# A nanobody against a Lactuca serine/threonine protein kinase

The target is a non-specific serine/threonine protein kinase from Lactuca.

Target sequence, possibly a single domain: MEMDMTPHENRDKSVGPIPSELGKLKSLTDFKVNNNQISGSIPPEFGNLTQLQRLDMSSNHLIGEIPKEFGKMKRVLYLSLAANQLSDGIPLKLGFCELLEVLDISKNRLNGSIPGSIGQ

Starting nanobody, numbered sequentially along the chain: EVQLQASGGGLVQAGGSLRLSCAASGRIIPSSVMAWFRQAPGKEREFVTAILLLNGRASYTDSVKGRFTISRDNAKNTVYLEMNSLKPEDTAVYYCATVLTYSLSRLGSEGFYDYWGQGTQVTVSS

Predicted starting complex, target first:
Amino acid sequence: MEMDMTPHENRDKSVGPIPSELGKLKSLTDFKVNNNQISGSIPPEFGNLTQLQRLDMSSNHLIGEIPKEFGKMKRVLYLSLAANQLSDGIPLKLGFCELLEVLDISKNRLNGSIPGSIGQ
Amino acid sequence: EVQLQASGGGLVQAGGSLRLSCAASGRIIPSSVMAWFRQAPGKEREFVTAILLLNGRASYTDSVKGRFTISRDNAKNTVYLEMNSLKPEDTAVYYCATVLTYSLSRLGSEGFYDYWGQGTQVTVSS
Repeated sequence: MEMDMTPHENRDKSVGPIPSELGKLKSLTDFKVNNNQISGSIPPEFGNLTQLQRLDMSSNHLIGEIPKEFGKMKRVLYLSLAANQLSDGIPLKLGFCELLEVLDISKNRLNGSIPGSIGQ
Repeated sequence: EVQLQASGGGLVQAGGSLRLSCAASGRIIPSSVMAWFRQAPGKEREFVTAILLLNGRASYTDSVKGRFTISRDNAKNTVYLEMNSLKPEDTAVYYCATVLTYSLSRLGSEGFYDYWGQGTQVTVSS
């Protein structure tokens, strides 16, 4: 149900990318990896975690784009990707997360375009 | 870093309408919230409404529900407050504010917002 990977100071085993296979844990409700040295891109497979309520990947070295597949996480209440090196535009489909109570994508390298050019 | 320019205030008869604008420049991102607060003479500044820029989800204080509508134009980094059926008790200086983080439980708290615009006066006469 919950995954909290609190940082350990084991440099050889606590760094590296988020495994895409974690997107197969369909019962996962909480995923917290904040304040680590995690690298690489965010796996789009995390969009398959449709029971997920909390996603916190903040304060890492994540790169690349926010996956548009995150719009499939219809139950997410808390989403933080703050303080990474995420880039490019913000996907319009992220706005489909209609239950959000907290959203923080600050302190990244996002282009700053705000989705909303599609007729609302 | 973020500058906010509020405009559109004025004098209007009770029952009338006004449209306020708040234009943002600087670092606005989709998780940003833009809000309106108001301060009547001799009163504390109070929350009126807020909008999440990402998807347009809006929150309103009870006294304005059904009369006020907040909206956004993301291409212009601007939010609007349409104020209909205005009452003398709506008389206040209206301030826009923004913060780069969305938190539903904190929308009504002045301390949540990092950047504030200059106010625009709304006066509703009987």

All structures and binding effects described here are predicted by computation, and none is an experimental finding.

## 1. S31N/N55Y

With S31N/N55Y in place, predicted binding is far weaker than for the starting design, which remains the incumbent. Binder S31, in CDR1, rests against target L103, while binder N55, in CDR2, lies against target G95 and hydrogen-bonds to its backbone. The variant has no reliable bound structure. Larger side chains may crowd these close approaches, but the two effects cannot be separated.

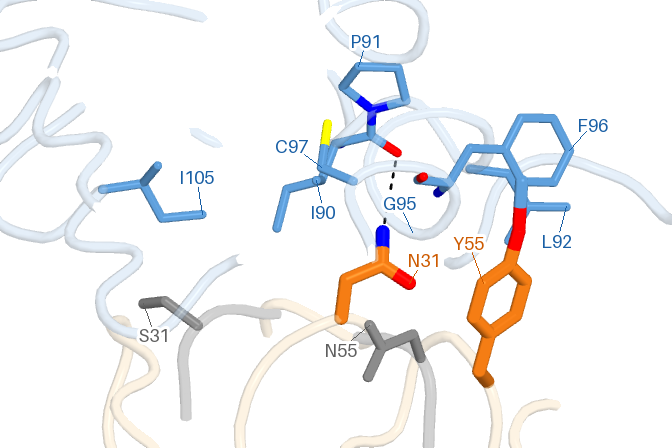
S31N/N55Y near target I90, G95 and I105, with old side chains gray, new ones orange and target residues blue. Each close-up shows one of several predicted models, with close polar atoms joined by dashes; some don't hold up in repeat predictions, and the text doesn't count them.

## 2. P30L/L53M

Benchmarked against the incumbent, the P30L/L53M variant ranks far lower for predicted binding. Binder P30 sits on a nonpolar patch formed by target I90, I114 and P115, and binder L53 also meets I114. Both replacements are hydrophobic, yet the variant cannot be placed with confidence, suggesting that shape or rigidity matters too.

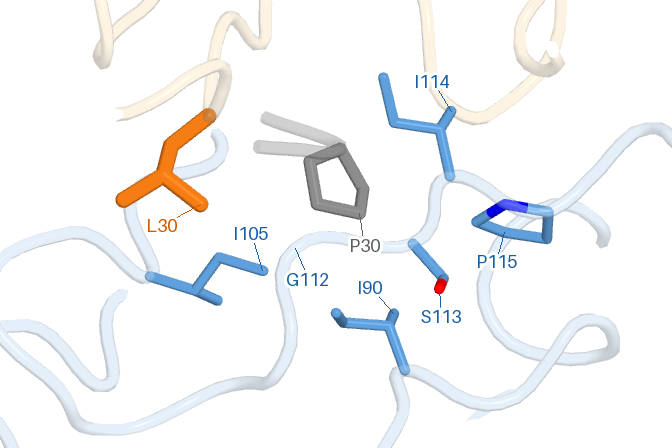
P30L laid onto the earlier pose, beside target I90, I114 and P115.

## 3. L104R

Against the incumbent, the L104R variant wins on predicted affinity and is carried forward. Binder L104, in CDR3, touches target E101 and pairs with it backbone to backbone. Arginine preserves both interactions and adds a salt bridge to the same glutamate. The likely advantage is that its aliphatic stem stands in for leucine while its positive tip complements the acid.

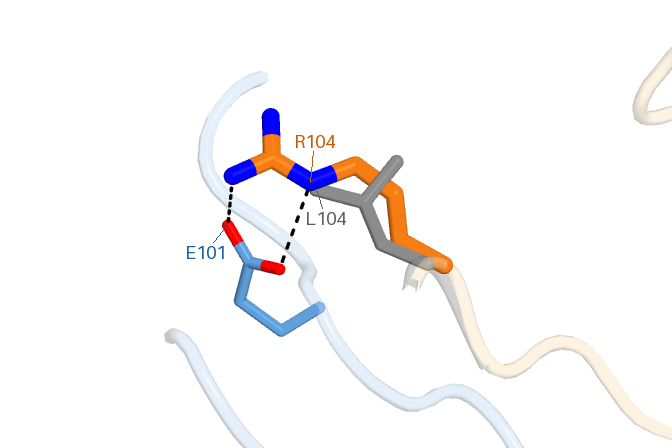
L104R beside target E101.

## 4. T101V/S103R

Should T101V/S103R be adopted, the target is expected to be held more tightly, and this design becomes the incumbent. Binder V101 leans on target D104 as threonine did, with a methyl replacing the hydroxyl. Binder S103 only grazes target E101 and V102, whereas the longer arginine settles against V102. Binder R27 also gains a hydrogen bond to the backbone of target L110. Fuller packing along the target strand may explain the gain, though neither substitution can claim it alone.

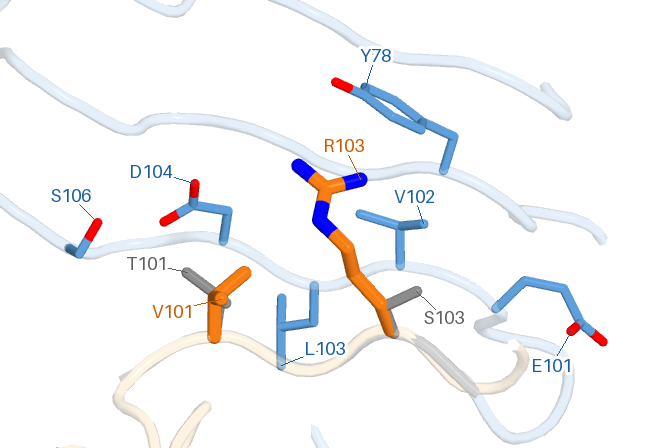
T101V/S103R along target E101, V102, L103 and D104.

## 5. R57Y/Y102Q

With R57Y/Y102Q in place, modelled binding is far weaker than for the incumbent. Binder R57 hydrogen-bonds to the backbone of target E98 and L100. Binder Y102 covers target L100 through L103 and pairs with the L103 backbone. No dependable complex emerges for the variant, plausibly because tyrosine cannot reproduce arginine's array of donors and glutamine lacks a broad aromatic face.

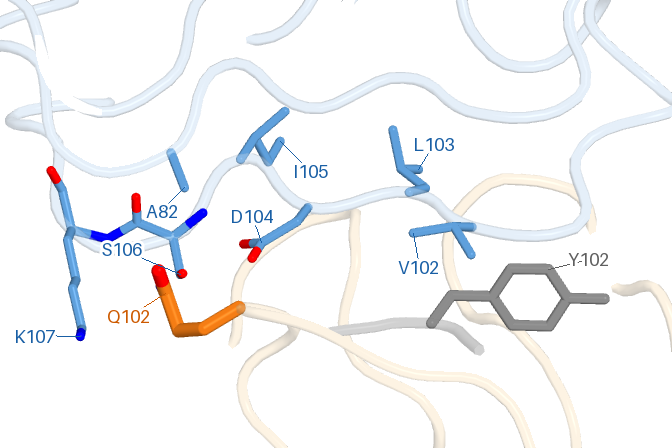
Y102Q laid onto the earlier pose, near target V102, L103 and D104.

## 6. S109E

Benchmarked against the incumbent, the S109E variant ranks about equally for predicted binding and is not kept. Neither serine nor glutamate at this CDR3 position makes lasting contact with the target, so the new charge has no evident partner. The bond from binder R27 to target L110 disappears at no apparent cost.

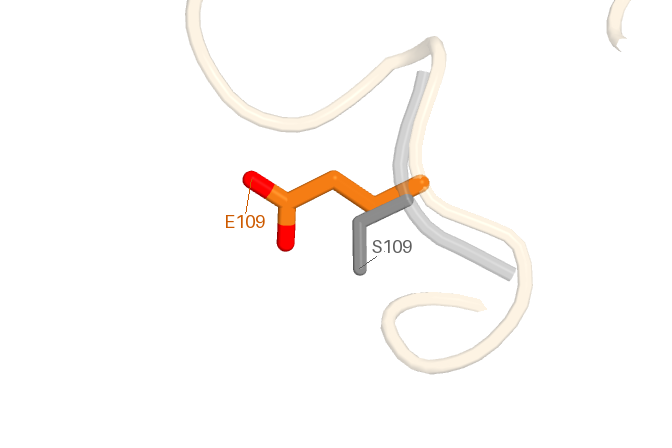
S109E, with no target residue near enough to be drawn.

## 7. P30N/L54F

Against the incumbent, the P30N/L54F variant loses heavily on predicted affinity. Binder N30 keeps proline's contact with target I90 but gives up I114. Binder F54 meets target G95 and L103, where leucine met the helical L94 and G95. The nanobody shifts: its R72 and N74 find new backbone hydrogen bonds, while its N55 and R57 lose theirs to target G95 and L100, respectively. A polar amide on a nonpolar patch, or a bulky ring beside the helix, could be responsible.

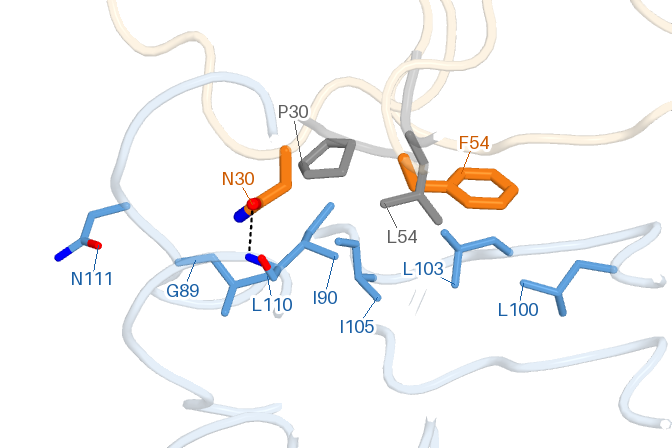
P30N/L54F among target I90, L100, L103 and I105.

## 8. V101G

Should V101G be adopted, the target is predicted to be held far more weakly than by the incumbent. Glycine abandons valine's contact with target D104 and only brushes target L103. Binder I29 moves from target I105 and S106 to I90, and binder Y102 loses target L100. A new salt bridge between binder R103 and target D104 does not compensate. Valine probably both fills space and restrains CDR3, which flexible glycine cannot do.

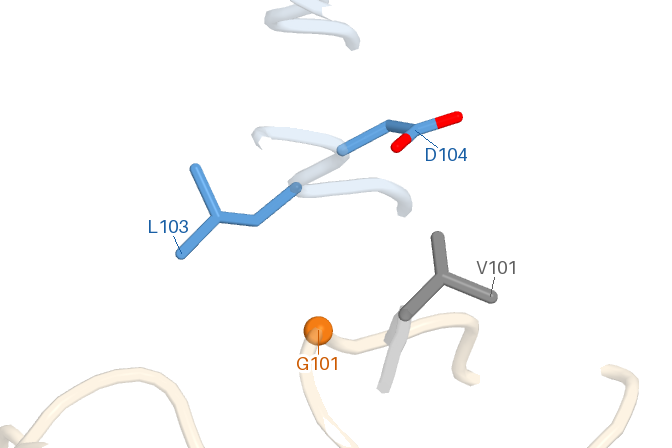
V101G beside target L103 and D104.

## 9. I29F/P30Y

With I29F/P30Y in place, computed binding is about the same as for the incumbent, which stays. At binder position 29, phenylalanine trades target I105 and S106 for I90, N111 and G112. Binder Y30 retains target I90 and I114 and adds L92 and P115. These target loops seem to accommodate aromatic rings without rewarding the wider coverage.

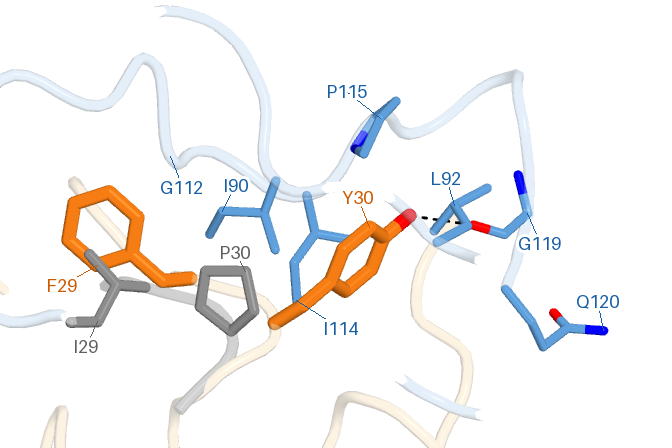
I29F/P30Y near target I90, L92, G112, I114 and P115.

## 10. P30A/R103S

Benchmarked against the incumbent, the P30A/R103S variant ranks about level for predicted binding and is set aside. Binder A30 reaches target I90 but no longer I114, and serine at binder position 103 merely skims the target V102 that arginine pressed against. Either these contacts are worth little or the substitutions offset each other.

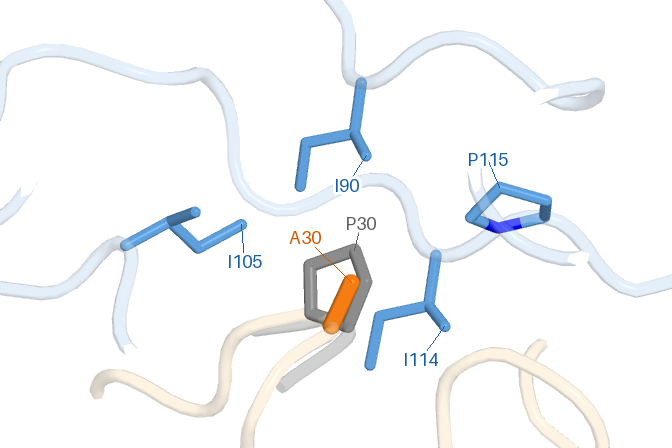
P30A near target I90, I105, I114 and P115.

## 11. S31L/V101R

Against the incumbent, the S31L/V101R variant loses by a wide margin on modelled affinity. Binder S31 nestles against target L103 and I105, whereas leucine makes only glancing contact with target P115. Binder R101 still touches target D104, but forms no salt bridge despite the opposite charges. The nanobody moves, and its I29 leaves target I105 and S106. One or both side chains are probably too large for their sites.

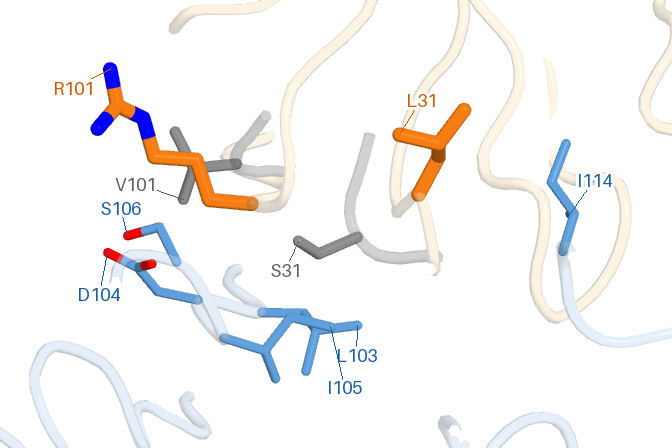
S31L/V101R near target L103, D104, I105 and S106.

## 12. S31V/Y102H

Should S31V/Y102H be adopted, the expected hold on the target is far weaker than the incumbent's. Binder S31 and Y102 both bear on target L103; the first becomes branched and nonpolar, the second a smaller, more polar ring. The variant's placement is too uncertain for its contacts to explain the loss.

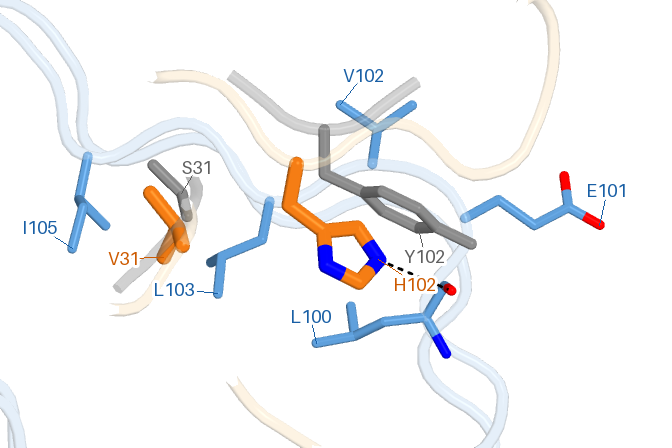
S31V/Y102H beside target L100 through L103 and I105.

## 13. Y102H

With only Y102H in place, predicted binding is weaker than for the incumbent. Histidine retains the backbone pairing with target L103 and the contacts with target E101 through L103, but exchanges packing against target L100 for a hydrogen bond to its backbone. Tyrosine's larger surface appears to be worth more than that bond. The loss is milder than in design 12, implying that S31V does additional harm there.

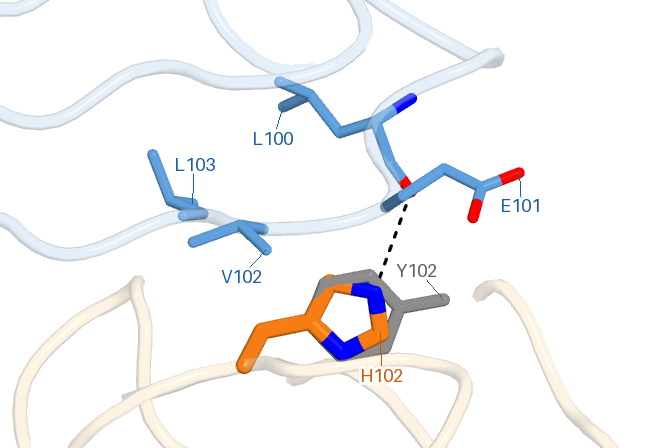
Y102H beside target L100, E101, V102 and L103.

## 14. I29A/R104K

Benchmarked against the incumbent, the I29A/R104K variant ranks about equally for computed binding and is not retained. Binder A29 lets go of target I105 and S106. Binder K104 keeps the packing and backbone bond with target E101 but lacks the salt bridge, and the nanobody shifts. The contacts do not explain the tie, although lysine does preserve the positive charge.

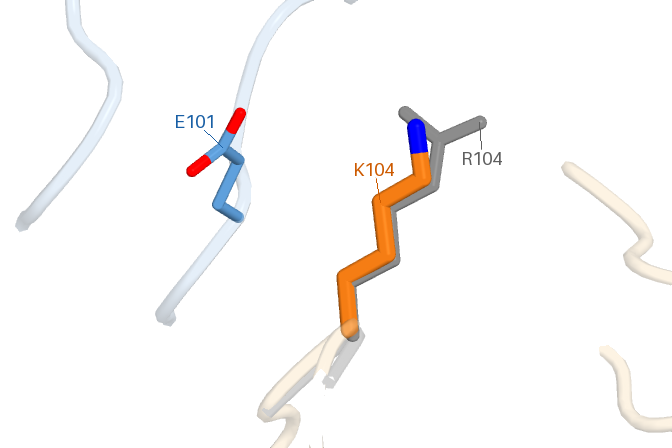
R104K beside target E101.

## 15. L54A/V101T

Against the incumbent, the L54A/V101T variant loses badly on predicted affinity. Binder L54 ordinarily meets target L94 and G95, and binder V101 meets target D104; the variant yields no trustworthy arrangement. Because the starting design accommodates T101, suspicion falls on the loss of leucine's hydrophobic reach, though L54A is not tested alone.

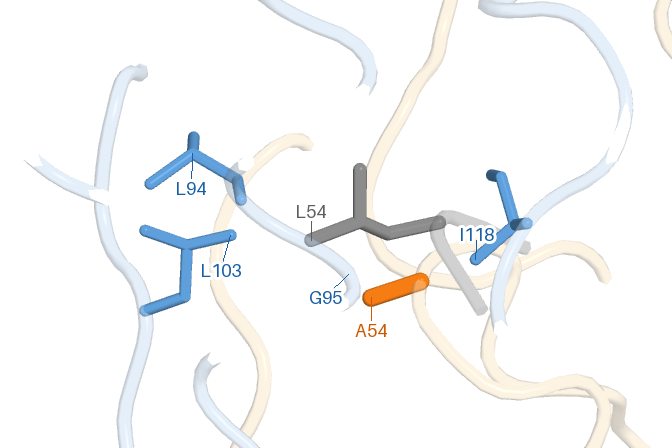
L54A near target L94, G95, L103 and I118.

## 16. P30A/M34I

Should P30A/M34I be adopted, the target is predicted to be held more tightly, and both substitutions pass into the incumbent. Binder A30 again keeps target I90 and loses I114, and binder R27 loses its bond to target L110. Neither methionine nor isoleucine at binder position 34 steadily touches the target. The contacts therefore leave the gain unexplained; better internal support for CDR1 is one possibility.

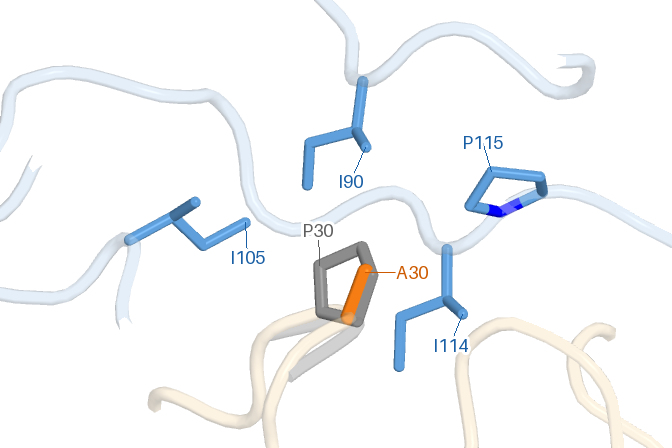
P30A beside target I90, I105, I114 and P115.

## 17. V101T/F112Y

With V101T/F112Y in place, modelled binding is weaker than for the incumbent. Binder T101 touches target D104 just as valine does, and binder position 112 has no persistent target contact with either ring. Each substitution introduces a hydroxyl, which can be costly to bury. A preference for valine would agree with design 4, but neither comparison isolates it.

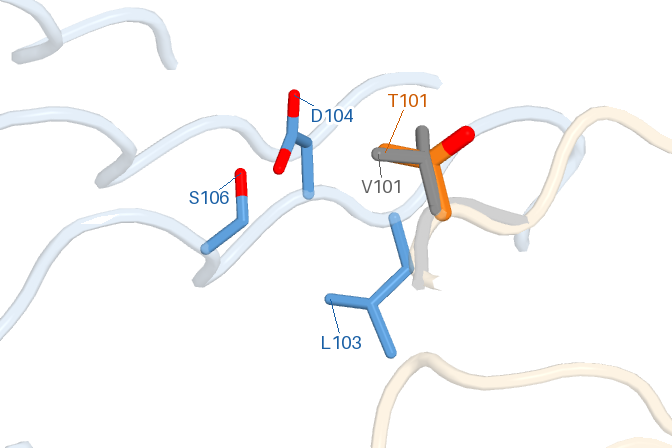
V101T beside target L103, D104 and S106.

## What the target favors

The best design is design 16, which carries P30A/M34I/T101V/S103R/L104R. Its predicted binding is far stronger than that of the starting nanobody, and its interface is modelled with confidence.

Final sequence: EVQLQASGGGLVQAGGSLRLSCAASGRIIASSVIAWFRQAPGKEREFVTAILLLNGRASYTDSVKGRFTISRDNAKNTVYLEMNSLKPEDTAVYYCATVLVYRRSRLGSEGFYDYWGQGTQVTVSS

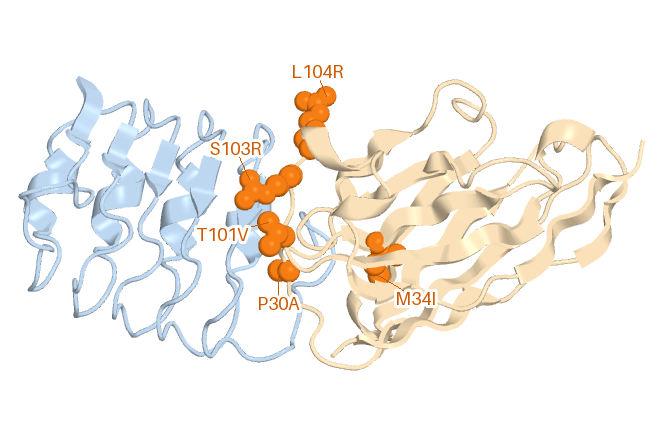
The final complex, with the target pale blue, the binder pale orange and side chains that differ from the start as orange spheres.

The predictions favor a CDR3 that pairs backbone to backbone with the target segment from E101 to D104. On the binder, that means a compact, nonpolar valine at 101, a broad tyrosine at 102 and a positive side chain at 104 facing target E101. Arginine at binder position 103 adds packing but may be dispensable.

Elsewhere on the binder, the predictions favor keeping the small S31, the aliphatic L53 and L54 against the target's nonpolar surface, and N55 and R57 for bonds to its backbone, although this evidence comes from paired substitutions. Binder positions 29 and 30 are more permissive, with A30 faring best alongside I34.

The binder changes to avoid are glycine at 101, histidine at 102 and, less certainly, added bulk at 31 or 101, a change of size at 54, and leucine or asparagine at 30. Extra contacts alone do not ensure stronger predicted binding; preserving the fit along the target's strand and neighboring helix appears to matter more.